# Mutating a nanobody against a diguanylate cyclase

The target is a diguanylate cyclase from an Acidobacteriota bacterium.

Target sequence, possibly a single domain: MLLDVDHFKQFNDSYGHEAGDIVLRELSGFLQSQIRREDIACRVGGEEFLLILPDTSLDVTRQRAEKLREESKRVSIQYGGRPLAGITLSMGVVVFPVHGTTCDVILRSADEALYQAKLQGRDCIVVAKPA

Starting nanobody, numbered sequentially along the chain: QVQLQESGGGSVQAGGSLKLSCAASGRIFGLLIIGWFRQAPGQDREFVATIFSYGRTRYADSVKGRFTISRDNAKNTGYLQMNSLKPEDTAVYYCAAIVALGPSLLNAELYWGQGTQVTVSS

All structures and binding outcomes here are predictions, with no experimental measurements behind them.

## CDR2 and the target's D104–D111 helix

As far as predicted binding goes, the nanobody mutation Y54H is strongly detrimental. In the parent sequence, Y54 of CDR2 lies against target D104, L107 and R108 and hydrogen bonds to D111. With histidine, the nanobody has no reliable modelled placement, perhaps because a smaller, more polar ring covers this helix poorly.

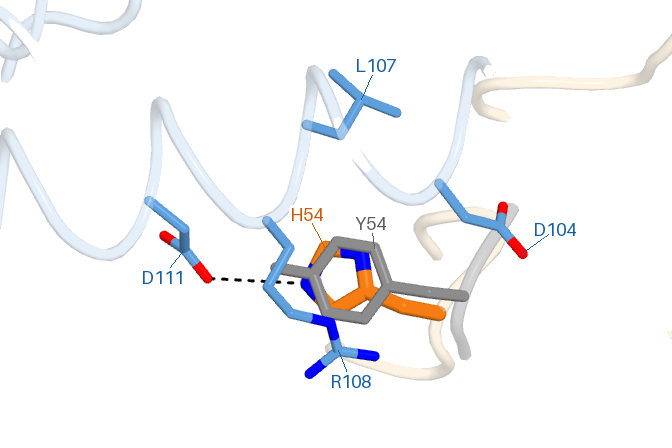
Y54H beside target D104, L107, R108 and D111, with the old side chain gray, the new one orange and target residues blue. In every panel, a dashed line is a polar contact in that particular model; the text counts only contacts that most of the models share.

Predicted affinity for the Y54I variant goes down sharply. Isoleucine is hydrophobic, but the model finds no convincing way to dock this variant. A short, branched side chain probably cannot reproduce tyrosine's broad, flat contact with target L107 and R108.

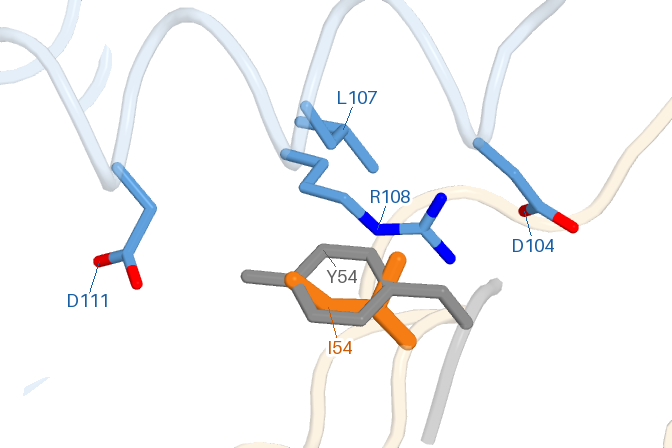
Y54I with target D104, L107, R108 and D111.

With T50D, modelled binding weakens greatly. The nanobody's T50 both touches target V44 and hydrogen bonds to its backbone. The variant's position is uncertain, but a likely problem is the cost of burying a charged aspartate beside a valine.

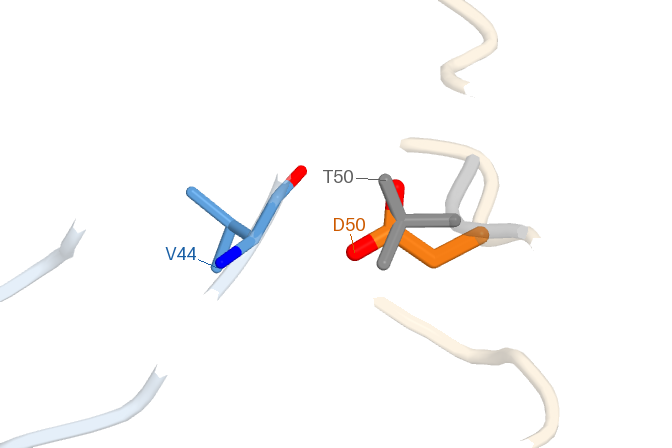
T50D near target V44, with the variant laid onto the parent's pose.

For predicted binding, F52V is highly detrimental. The nanobody's F52 bridges target V44 in a loop and L107 in the helix. Valine is presumably too short to span that gap, and no well-defined complex emerges.

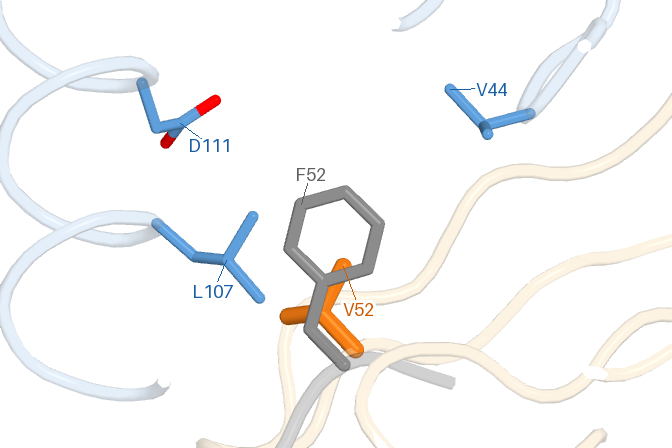
F52V with target V44, L107 and D111.

Computed affinity for the R56W variant falls steeply. R56 forms salt bridges with target E48 and D111, which a bulky, neutral tryptophan cannot do. That may be why the variant cannot be placed with confidence. The starting design remains the parent sequence.

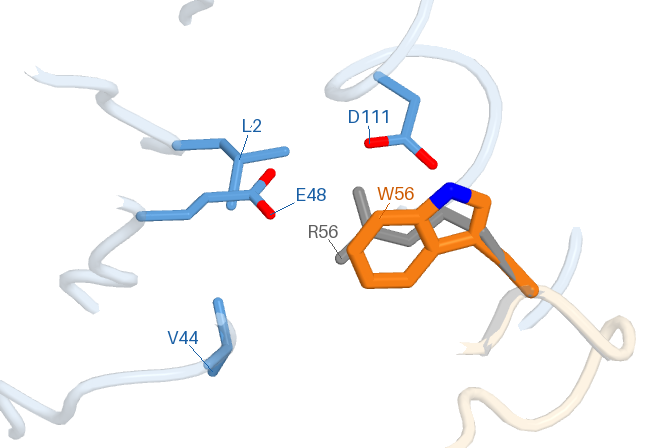
R56W among target L2, V44, E48 and D111, with the variant laid onto the parent's pose.

## CDR3 and the loop around target F96

With L106F, predicted binding improves. Leucine at this CDR3 position rests on target F96, and phenylalanine keeps that contact while also reaching target D55. The larger ring seems to cover more of the surface, and L106F joins the parent sequence.

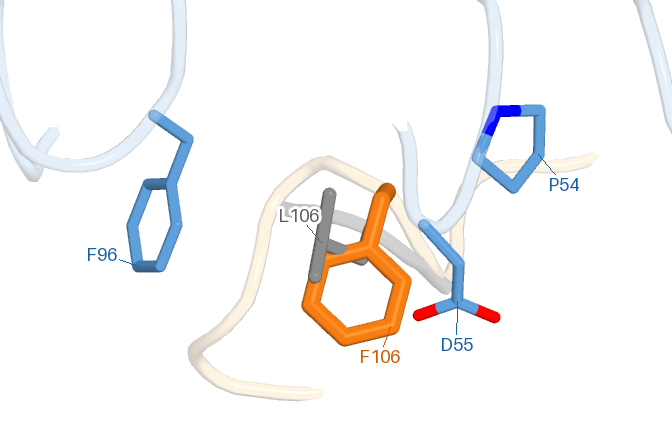
L106F with target P54, D55 and F96.

In terms of modelled binding, L105T is detrimental. L105 nestles among target F96, C103 and I106, whereas threonine only grazes F96. Nanobody Y54 also loses contact with target D104, as does nanobody S104 with target F96. A small polar side chain appears ill suited to this greasy patch, so the mutation is dropped.

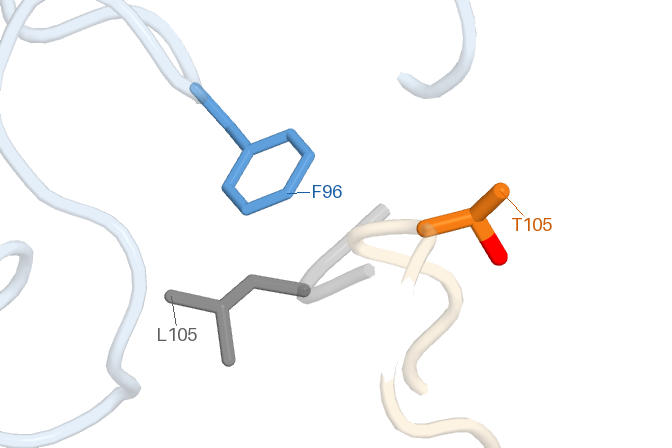
L105T near target F96, with the old binder laid onto the new pose.

Predicted affinity for the L105P variant goes up. Proline keeps target F96 and C103 and trades I106 for T101 and T102. Elsewhere, nanobody I98 gains target I40 and nanobody F106 gains target V94, while nanobody I33 eases away from target L107. Proline's nonpolar ring restricts the backbone and may hold CDR3 in a shape that fits. L105P is carried forward.

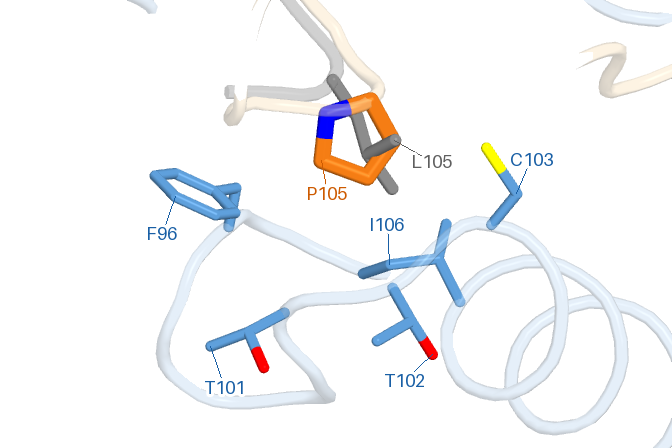
L105P with target F96, T101, T102, C103 and I106.

## CDR1 and the surface from target V44 to L107

With I33L, computed binding strengthens. I33 in CDR1 now only brushes target V44, L50 and L107, while leucine settles against V44. Framework residue F37 also picks up target R43. The two side chains are the same size, so the gain probably comes from where they branch. I33L enters the parent sequence.

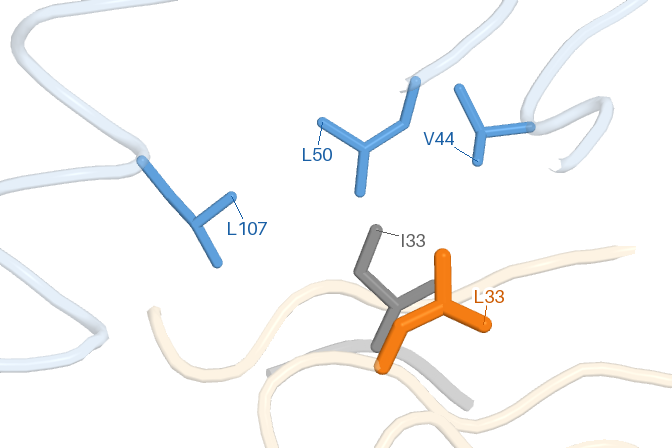
I33L with target V44, L50 and L107.

As far as predicted binding goes, L32M is about neutral. L32 touches target C103, and the longer, flexible methionine adds I52 and L107. The extra contacts bring no clear benefit, so the parent sequence keeps leucine.

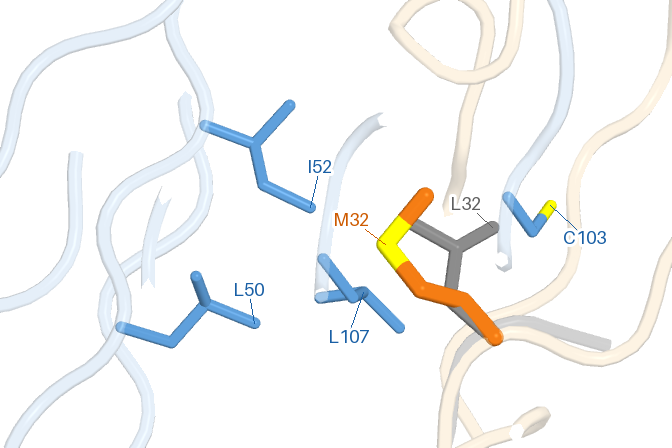
L32M with target L50, I52, C103 and L107.

## Around the target's acidic residues

Predicted affinity for the Y54E variant drops a long way, and its binding geometry is unresolved. Glutamate removes the ring that lies along the target helix. It would also bring a negative charge close to target D104 and D111, so repulsion may add to the loss of packing.

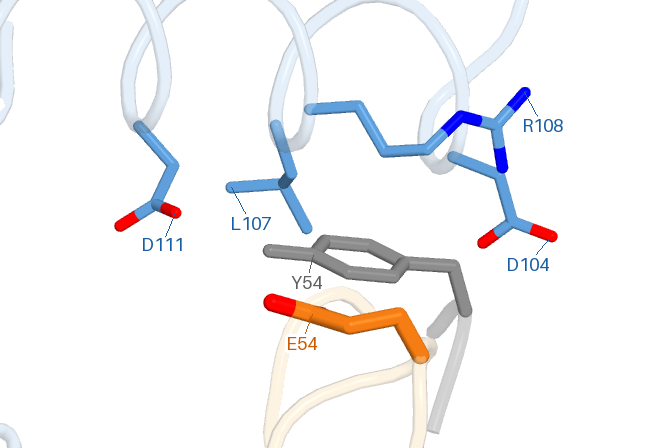
Y54E with target D104, L107, R108 and D111.

With R58Y, modelled binding is much weaker. R58 in CDR2 leans on target G45 and forms a salt bridge with E48. The variant yields no trustworthy complex, which suggests that an aromatic ring cannot make up for the missing charge pair.

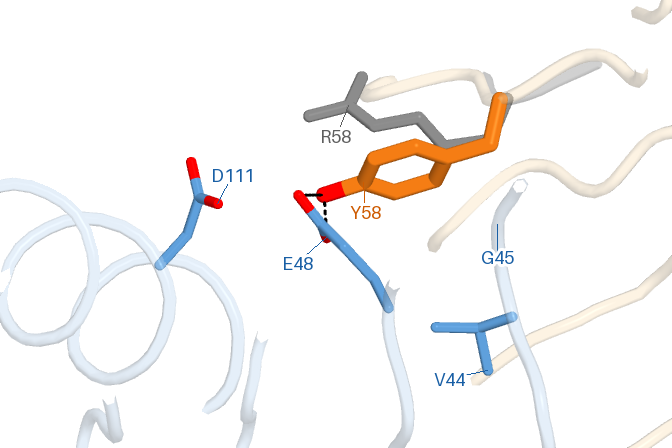
R58Y with target V44, G45, E48 and D111.

G30L is predicted to be very detrimental to binding. G30 in CDR1 hardly meets target C103, and leucine only skims C103 and D104. Nanobody P105 gains target I106 but loses T101, while nanobody F37 and Y54 lose target R43 and D104, respectively. Glycine may permit a loop shape that leucine disturbs, shifting the wider interface.

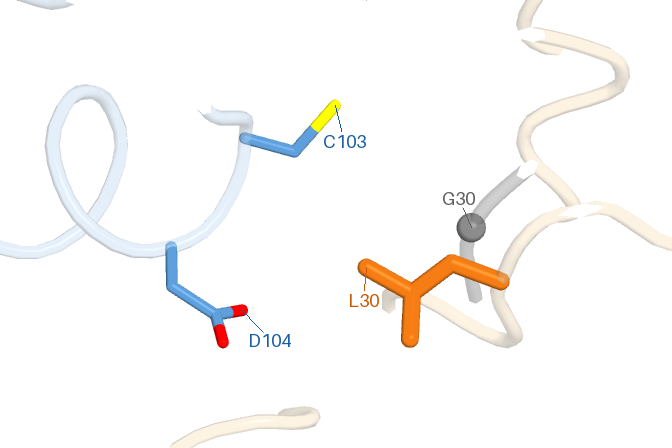
G30L with target C103 and D104.

## Contacts across CDR3 and CDR2

Computed affinity for the E109K variant stays about the same. Glutamate and lysine at this CDR3 position both make only glancing contact with target I40, which probably explains why reversing the charge matters so little. The parent sequence retains E109.

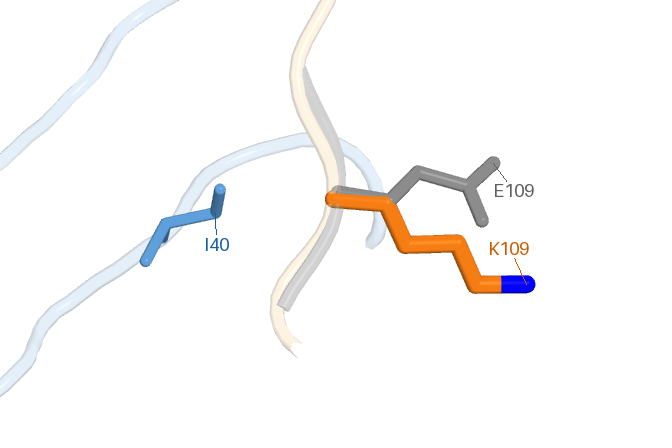
E109K beside target I40.

With Y54T, predicted binding weakens severely, and the model settles on no dependable arrangement. Threonine has a hydroxyl, as tyrosine does, but lacks its reach and its ring. A hydroxyl alone seems unable to replace the contact along target D104, L107 and R108.

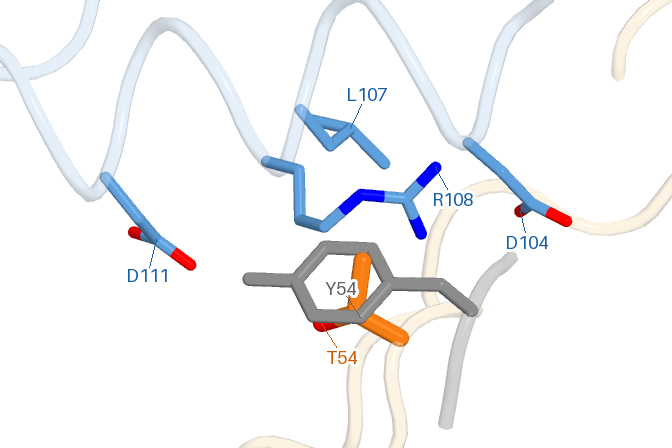
Y54T with target D104, L107, R108 and D111.

For modelled binding, S104N is beneficial. Serine and asparagine at this CDR3 position both sit against target F96, so the contacts do not explain the gain. S104N becomes part of the parent sequence.

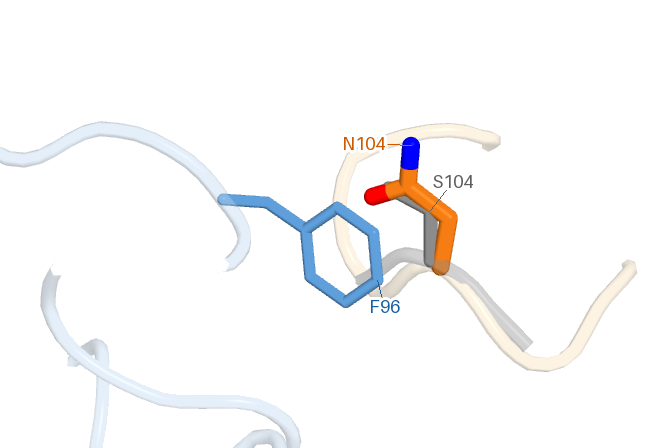
S104N beside target F96.

Predicted affinity for the Y54F variant is essentially unchanged. Phenylalanine still lies on target D104, L107 and R108, and touches D111 without the hydrogen bond. Nanobody F106 loses its contact with target F96. Alongside the histidine, isoleucine, glutamate and threonine variants, this suggests that the six-membered ring matters much more than the hydroxyl. Tyrosine stays.

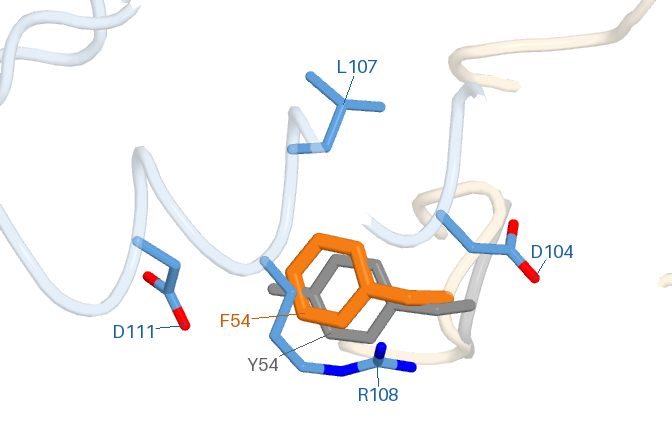
Y54F with target D104, L107, R108 and D111.

With R56T, computed binding weakens. Threonine makes no lasting contact, giving up the salt bridges to target E48 and D111, and nanobody L33 loses target V44. Nanobody R58, however, picks up V44 and a salt bridge to D111. That partial compensation, along with threonine's small size, may explain why the loss is milder than with tryptophan. R56 is retained.

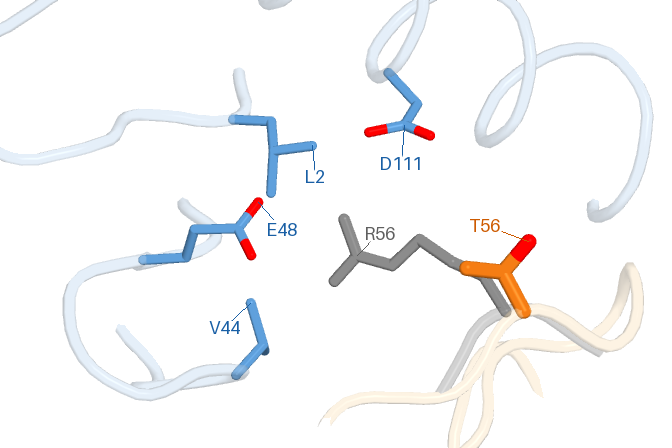
R56T with target L2, V44, E48 and D111.

## The whole interface

The best design overall is I33L+S104N+L105P+L106F, which has a confidently modelled interface and is predicted to bind far better than the starting nanobody.

Final sequence: QVQLQESGGGSVQAGGSLKLSCAASGRIFGLLLIGWFRQAPGQDREFVATIFSYGRTRYADSVKGRFTISRDNAKNTGYLQMNSLKPEDTAVYYCAAIVALGPNPFNAELYWGQGTQVTVSS

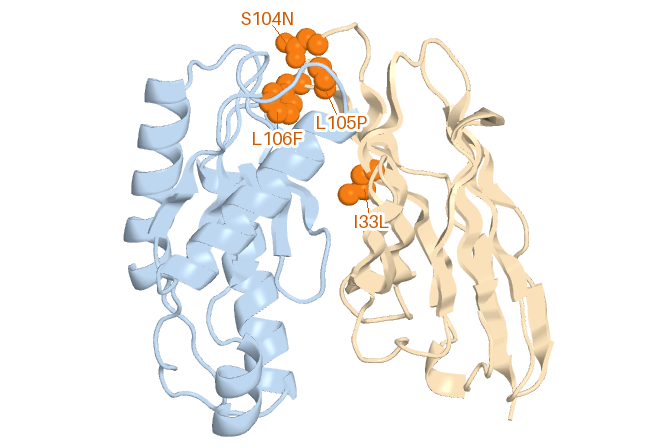
The final complex, with the target pale blue, the nanobody pale orange and side chains that differ from the start as orange spheres.

The predictions favor a binder anchored by CDR2. That means a tyrosine or phenylalanine at position 54 along the target helix, F52 spanning target V44 and L107, and a small, neutral T50 hydrogen bonding to the V44 backbone. Arginines at 56 and 58 complement the acidic patch formed by target E48 and D111.

Around that anchor, they favor mostly nonpolar side chains of a fitting shape. L33 meets target V44, next to framework F37 and F47 on target R43. In CDR3, N104, P105 and F106 gather around target F96, with F106 also reaching target I52, V95 and I106 in the final model. Binder positions 32 and 109 each tolerate the one substitution tried.

The changes to avoid, by these predictions, are shrinking or removing the rings at binder positions 52 and 54, placing an acid at 50 or 54, replacing either arginine, putting a polar threonine at 105, and swapping G30 for a bulky residue such as leucine.